The target was a glycoside hydrolase family 108 protein from Emcibacteraceae.

Target sequence: MKNETDYENFNRALSALLAIEGALVDDPDDPGGITNNGISLRTLSRLGAVDNDHDGASDYDFNGDGAIDAEDIRAMSENDVRQFYYHEFWFKYSYGCLPTNVAIKLFDFSVNMGPSQAHKILQRALRANGHYLKDDGIIGNITRTLTKTCAQERIVPAMRSEAAGFYRLLAAQNPRSQKFLKGWLRRAYL

Starting minibinder sequence: DEEDFDKMTLEELAEVLKELGLDDEDFDKAVRGGSSSSDSSSDGYYTDEEVKENAIFLIELLIYPR

This is the structural model for those sequences.
């Protein structure tokens, strides 16, 4: 497989994600804070604390002021958003090696609920299709092999159902989350 | 706010999740993953840093859902 196919599939997944997350949101009364295409200051600060190239600056200091703050969120270009999602999710977990429709759903869930929970969703979907594996959230060779050999038109509906089950469990265990359940279920079944 | 969670110990993060409705057993299942899966553990187990990151993602979903 050539890198063009992987990047084409990533762009399809990103387009679907961006349709859900929307553009820049900056409402001082919103407890979620400023976001740009689903990237919050909290997330950027957490991931940007790592200096991978050891040049003394964060990889995500987009406005060059030596800190990660709200102005960096505002300064993010379309390409900055693309690079963030590619490196922190798609490439990091090699989603491009999976069947495209599974990879798209897995990417969306990993951004929303975190990679560990999303990988468990995939494993549970495989179990729902009769495969024997544990749902430990570690996306290893057996999980990837089963995903490639099982029909994605059977896996994806099971992923939606498992994600819905996950959100229902959270809402049942945390009364504060019940107001989010309707939106979570809508996202699970997209 | 994210720096505050990054400075917390796993025990402190577990207490936050308990307030959000996940007890110690649910915490272990949610953030530590499977400890003995033969297929999914081909590369081993979550590192301590990965366990913290798993916990923080879950906390942020429950507090700042999107």
């Amino acid at each position: 497989m050539k890198n063009e196919t992987d990047y084409e599939n990533f762009n399809r997944a990103l387009s679907a994600l961006l349709a859900i997350e929307g553009a820049l949101v900056d409402d001082p009364d919103d407890p979620g804070g400023i976001t740009n295409n689903g990237i919050s200051l909290r997330t950027l600060s957490r991931l940007g604390a790592v200096d991978n190239d050891h040049d003394g600056a964060s990889d995500y200091d987009f406005n060059g002021d030596g800190a990660i703050d709200a102005e960096d969120i505002r300064a993010m270009s379309e390409n900055d958003v693309r690079q963030f999602y590619y490196h922190e999710f798609w490439f990091k977990y090699s989603y491009g090696c999976l069947p495209t429709n599974v990879a798209i759903k897995l990417f969306d869930f990993s951004v929303n609920m975190g990679p560990s929970q999303a990988h468990k969703i995939l494993q549970r979907a495989l179990r729902a299709n009769g495969h024997y594996l544990k749902d430990d959230g570690i996306i290893g060779n057996i999980t990837r092999t089963l995903t490639k050999t099982c029909a994605q038109e059977r896996i994806v509906p099971a992923m939606r159902s498992e994600a819905a089950g996950f959100y229902r469990l959270l809402a049942a265990q945390n009364p504060r989350s019940q107001k989010f359940l309707k939106g979570w279920l809508r996202r699970a079944y997209l | 706010d994210e720096e505050d969670f990054d400075k917390m110990t796993l025990e402190e993060l577990a207490e936050v999740l308990k307030e959000l409705g996940l007890d110690d057993e649910d915490f272990d299942k949610a953030v530590r993953g499977g400890s003995s899966s033969s297929d999914s553990s081909s590369d081993g187990y979550y590192t301590d840093e990965e366990v913290k990151e798993n916990a923080i993602f879950l906390i942020e979903l429950l507090i700042y859902p999107r």

All structures and effects on binding described here were computed by a predictive model, and none was measured.

## Step 1: F57W

F57, in the binder's second helix, rested against target F89, G114 and P115. The substitution F57W merited attention because it improved predicted binding. W57 kept these partners and also reached target R46, while binder loop residue D43 gained contacts with target I142 and T143. The broader indole ring probably covered this patch more fully. The W57 design became the template, the best design so far and the basis for further substitutions.

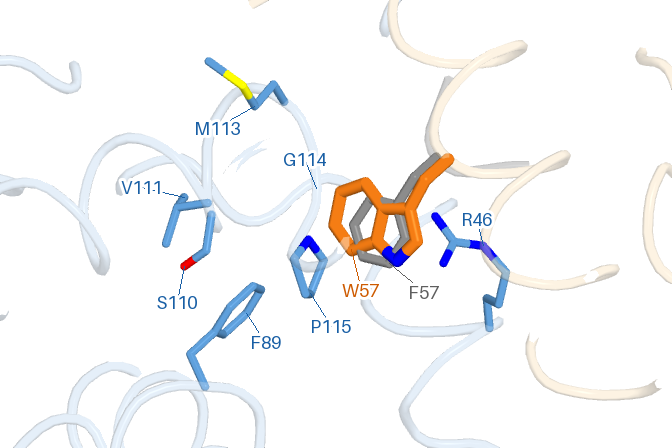
F57W beside target R46, F89, G114 and P115, with the old side chain in gray, the new one in orange and target residues in blue. These views use one predicted model apiece and draw its polar contacts as dashes; the text follows the consensus of the predictions, so the two can differ.

## Step 2: N54R

N54, a turn earlier in the same helix, lay against target S116. The modeled complex suggested that N54R greatly loosened binding relative to the template. No reliable pose emerged, so the arginine's contacts could not be read. A long, charged side chain may have been hard to accommodate so close to the target surface. N54 was retained.

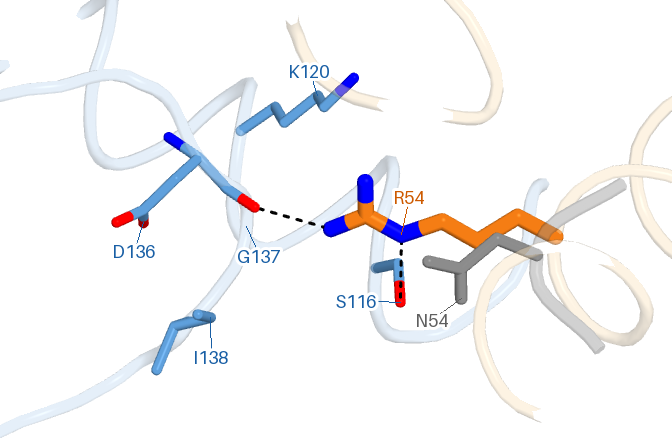
N54R with target S116, K120, D136, G137 and I138.

## Step 3: E60A and R66L

Binder E60, in the second helix, formed a salt bridge with target R46. The terminal R66 formed another with target E21 and hydrogen-bonded to the target backbone at G38 and V111. With E60A and R66L, the design was predicted to be a poorer binder and was set aside. Neither new residue held a stable contact. The loss of charge pairing was a likely cause, although the cost could not be divided between the two sites.

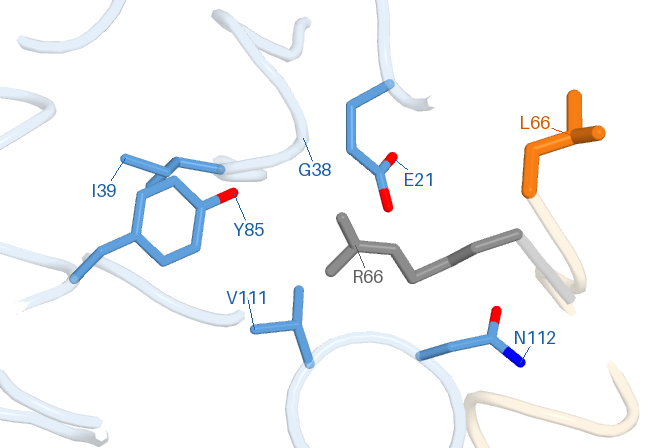
R66L near target E21, G38, V111 and N112.

## Step 4: K29T

Binder loop residue K29 hydrogen-bonded through its backbone to target K120. When K29T was introduced, predicted affinity held about steady. T29 made the same bond, which suggested that the lysine side chain had contributed little. The template kept K29.

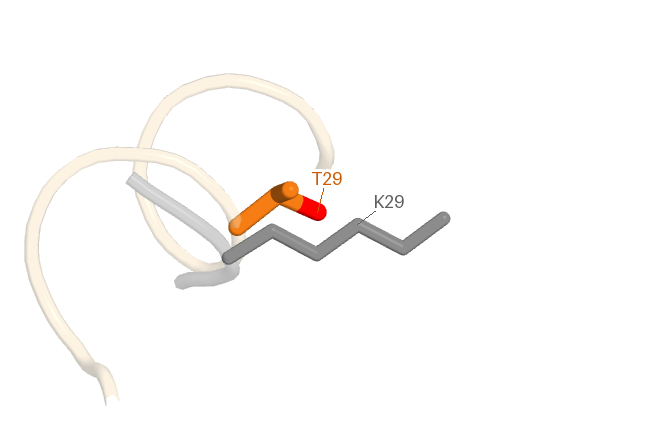
K29T, with no target residue close enough to be drawn.

## Step 5: Y45R

Y45, in the binder's long loop, only grazed target I138. Y45R was informative in that it left predicted binding essentially unchanged. R45 brushed the same residue just as lightly, so this position appeared too peripheral to distinguish an aromatic ring from a cation. The substitution was not adopted.

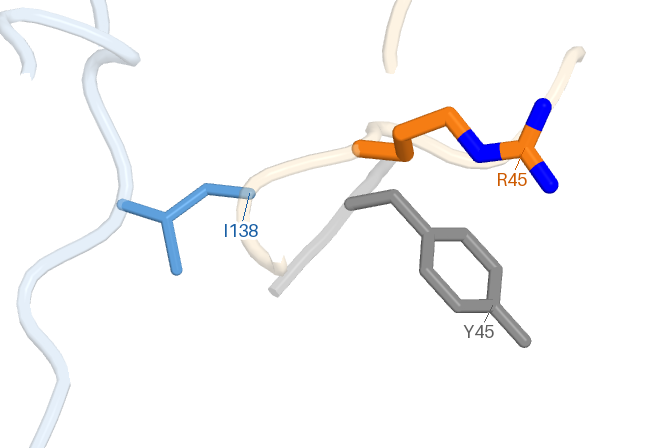
Y45R beside target I138.

## Step 6: N54D

N54D placed a carboxylate of similar size where the binder's amide met target S116. In the model, this loosened binding compared with the template. D54 actually gained a hydrogen bond to S116, and binder L22 and L58 found new packing, but binder D43 lost its hold on target I138, G140 and I142. The local contacts did not explain the decline. Taken with the arginine result, it hinted that charge of either sign was unwelcome here, and N54 stayed.

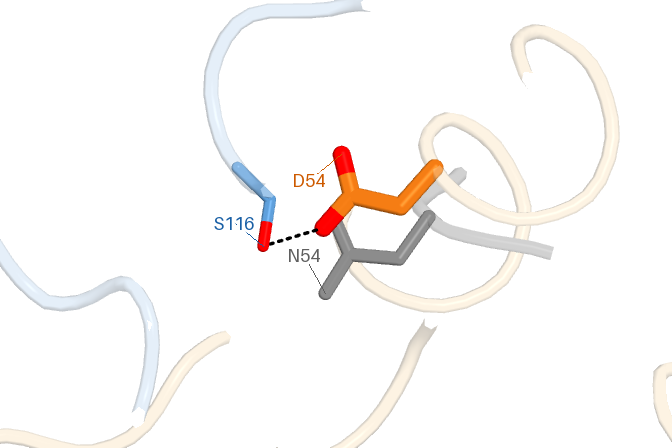
N54D beside target S116.

## Step 7: L61Y and R66K

L61, in the binder's second helix, sat among target M113, F166, L170 and W184, while binder R66 engaged target E21 and nearby backbone. Combining L61Y with R66K gave what was probably a far worse binder, for which no dependable pose was found. Tyrosine may have been too large and polar for the hydrophobic pocket, and lysine, though still positive, lacks arginine's array of hydrogen-bond donors. Either could have been responsible, and both were discarded.

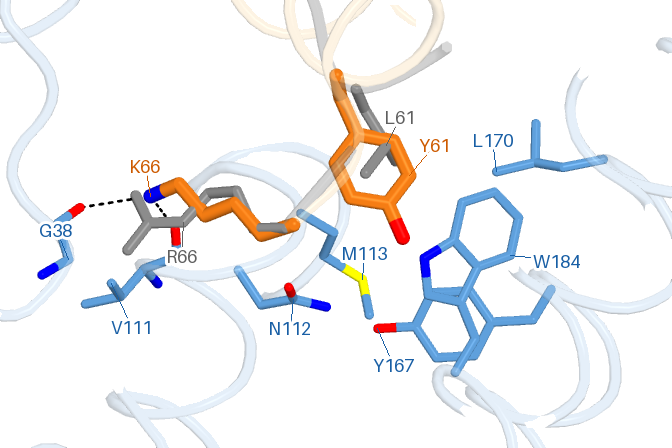
L61Y and R66K with target G38, V111, N112, M113, Y167, L170 and W184.

## Step 8: G33R and S42A

In the binder's long loop, G33 skimmed target D136 and S42 hydrogen-bonded to it. When G33R and S42A were introduced together, predicted affinity fell. R33 lay against target I138, A42 had no lasting partner, and binder D43 lost contacts with target I138, G140 and I142. Removing the hydroxyl or the flexible glycine may have unsettled the loop, at a cost that new packing by binder L22 and L58 on target L170 did not repay. The template was unchanged.

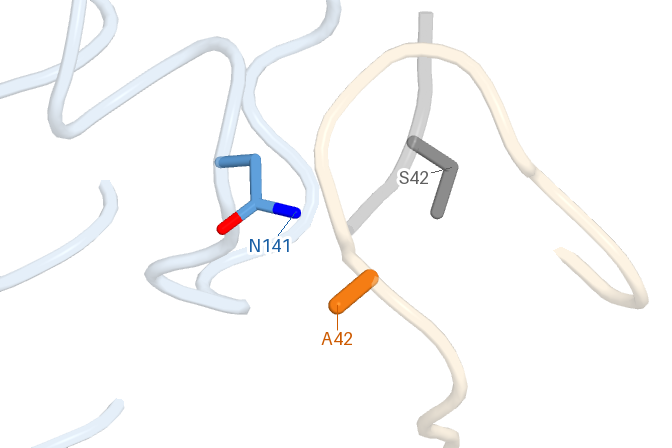
S42A near target N141, with the old binder laid onto the new pose.

## Step 9: L61V

L61V shortened the binder side chain that occupied the pocket of target M113, F166, L170 and W184. It was instructive because it impaired predicted binding. Of these partners, V61 reached only M113. Valine probably left the pocket underfilled, and it also favors helices less than leucine does. Together with the tyrosine design, this pointed to a need for a closely matched shape, and L61 was kept.

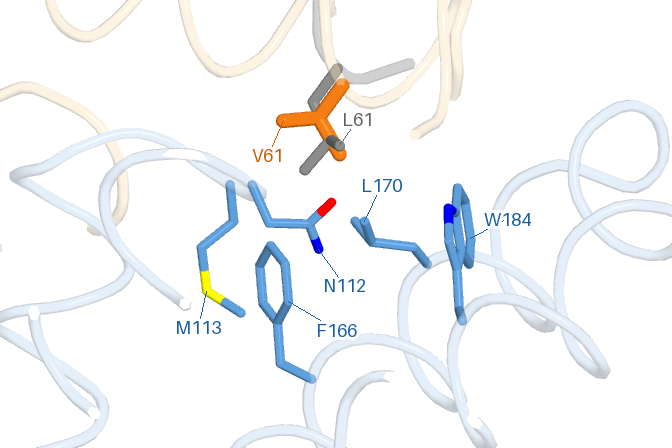
L61V with target N112, M113, F166, L170 and W184.

## Step 10: I56Y and Y64E

I56, in the binder's second helix, leaned on target R46, and Y64, in its tail, lay over target P31, G32 and R42. The modeled complex indicated that I56Y with Y64E weakened binding. Y56 still met R46. E64 formed a salt bridge with R42 but came close to the like charge of target D30, and binder D43 lost contacts with target I138 and I142. Repulsion and lost aromatic packing plausibly outweighed the new ion pair, although an effect of Y56 could not be excluded. Neither substitution was kept.

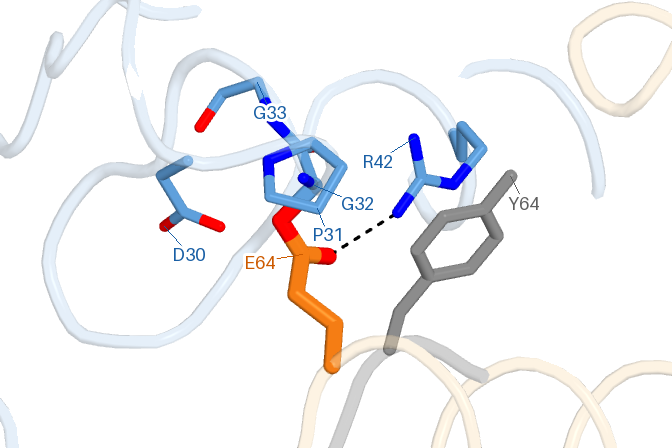
Y64E with target D30, P31, G32, G33 and R42.

## Step 11: L20N

L20, in the binder's first helix, made only glancing contact with target Q173 and N174. L20N yielded what was probably a better binder. N20 hydrogen-bonded to target R176, and an amide presumably suited this polar rim better than a hydrocarbon with little to pack against. N20 joined W57 in the template.

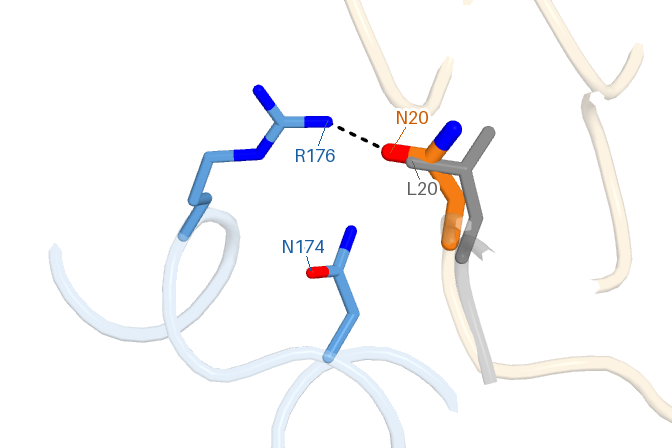
L20N beside target N174 and R176.

## Step 12: N54H

N54H put an imidazole ring in place of the binder's amide next to target S116. On its introduction, predicted affinity dropped. H54 still touched S116, and binder D24 gained a salt bridge with target K120. However, the backbone bonds from binder K29 to target K120 and from binder A30 to target Q117 disappeared, as did the packing of binder L62 on target L170. All three replacements for N54 were consistent with a site that preferred a side chain both compact and neutral, and the asparagine remained.

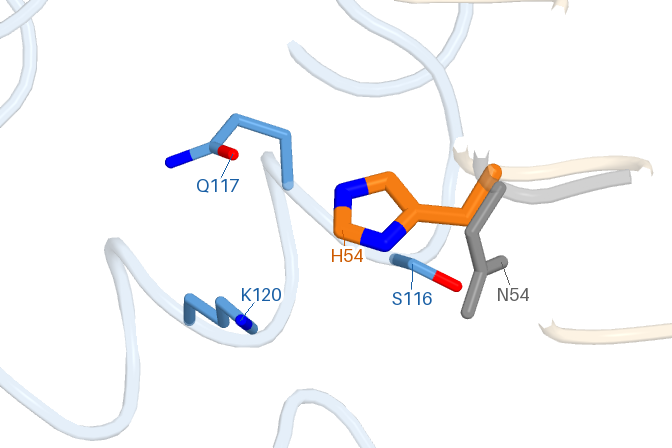
N54H with target S116, Q117 and K120.

## Step 13: A30M

Binder loop residue A30 hydrogen-bonded through its backbone to target Q117. A30M deserved notice because it strengthened predicted binding. M30 kept that bond, added a backbone bond to target K120 and extended its side chain to target F166. The added reach may have steadied this loop against the target. M30 entered the template.

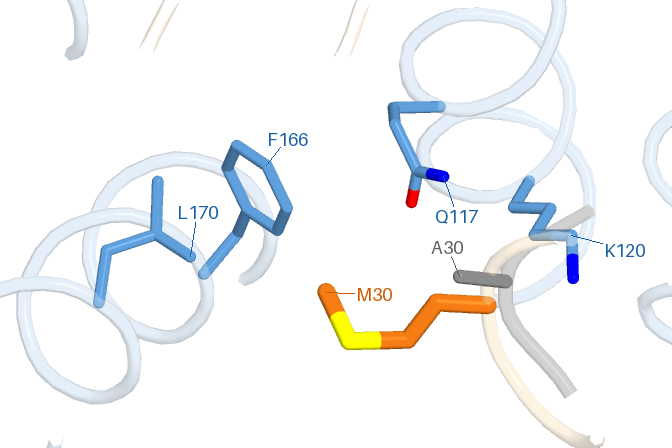
A30M with target Q117, K120, F166 and L170.

## Step 14: K29P and M30L

The binder backbone bonded to target K120 at K29 and to target Q117 and K120 at M30, whose side chain met target F166. The model suggested that K29P with M30L tightened binding relative to the template. P29 only brushed Q117 and K120, and L30 had no persistent contact. Instead, the backbone of binder F27 took over the bonds to Q117 and K120, and that of binder D26 bonded to target R124, while a few contacts elsewhere lapsed. The gain thus seemed to come from a rearranged loop. Proline's rigidity might have favored the new shape, but neither substitution was tested alone. Both were carried forward.

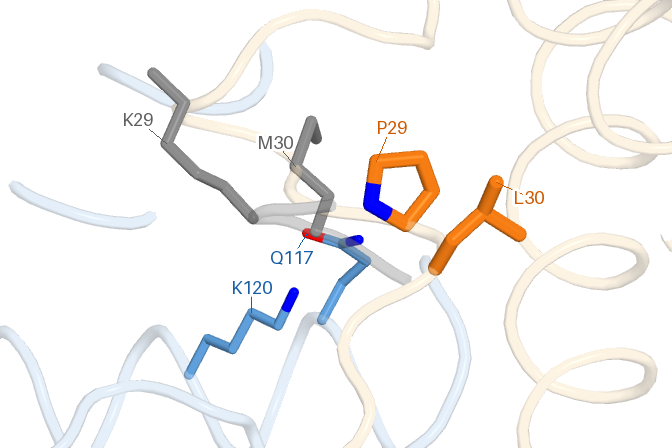
K29P and M30L near target Q117 and K120, with the old binder laid onto the new pose.

## Step 15: R32N and E60Q

Binder loop residue R32 scarcely reached target I138, whereas binder E60 paired with target R46. With R32N and E60Q, the design was predicted to be a much poorer binder. N32 made no stable contact, and Q60 retained only a hydrogen bond to R46. The backbone bonds of binder D26 and F27 also vanished, although D26 gained a salt bridge with target R124. Neutralizing E60 was a plausible cause, in keeping with step 3, but R32N could equally have disturbed the loop. The template stood.

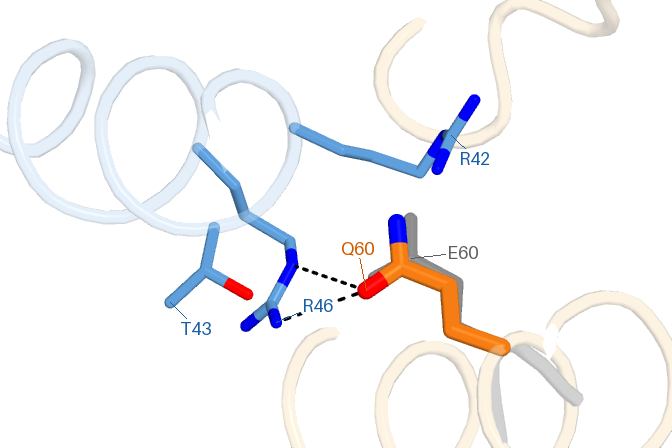
E60Q with target R42, T43 and R46.

## The resulting design

The best design came from step 14 and differed from the start by L20N, K29P, A30L and F57W. Its interface was modeled with confidence, and its predicted binding was far better than that of the starting design.

Final sequence: DEEDFDKMTLEELAEVLKENGLDDEDFDPLVRGGSSSSDSSSDGYYTDEEVKENAIWLIELLIYPR

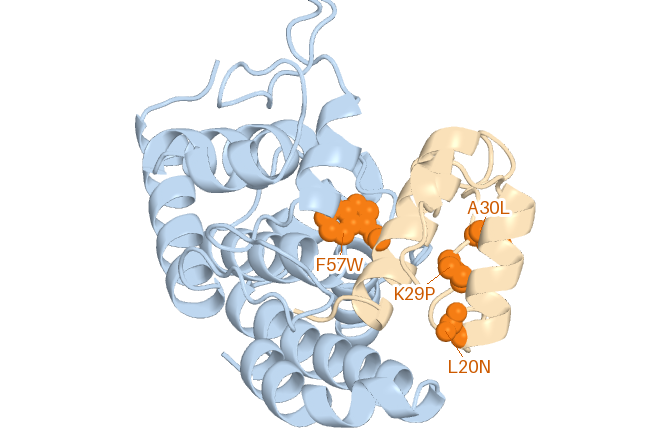
The whole final complex, with the target in pale blue, the binder in pale orange and side chains that differ from the start as orange spheres.

## What the predictions favored

Along the binder's second helix, the predictions favored a broad aromatic ring at position 57 over target F89, G114 and P115, leucine at 61 in the pocket of target M113, F166, L170 and W184, and a compact, neutral asparagine at 54 against target S116. They also supported acidic E60 opposite target R46, aromatic Y64 over target P31 and G32, and R66 opposite target E21, although these three were changed only in paired substitutions.

At the periphery, a polar amide was preferred at binder position 20. The loop around binder positions 26 to 30 did best when its backbone bonded to target Q117, K120 and R124, with F27 resting on target F166, L169 and L170. Binder D43 against target G140 to I142 was worth preserving, since several designs with weaker predicted binding lost contacts there, whereas position 45 tolerated a very different side chain.

The predictions argued against charge or extra bulk at binder position 54, a shorter side chain at 61 and, less certainly, tyrosine at 61, an acid near target D30 or removal of the charges at 60 and 66. A new hydrogen bond or salt bridge was not enough by itself to improve predicted binding when established contacts were lost along with it.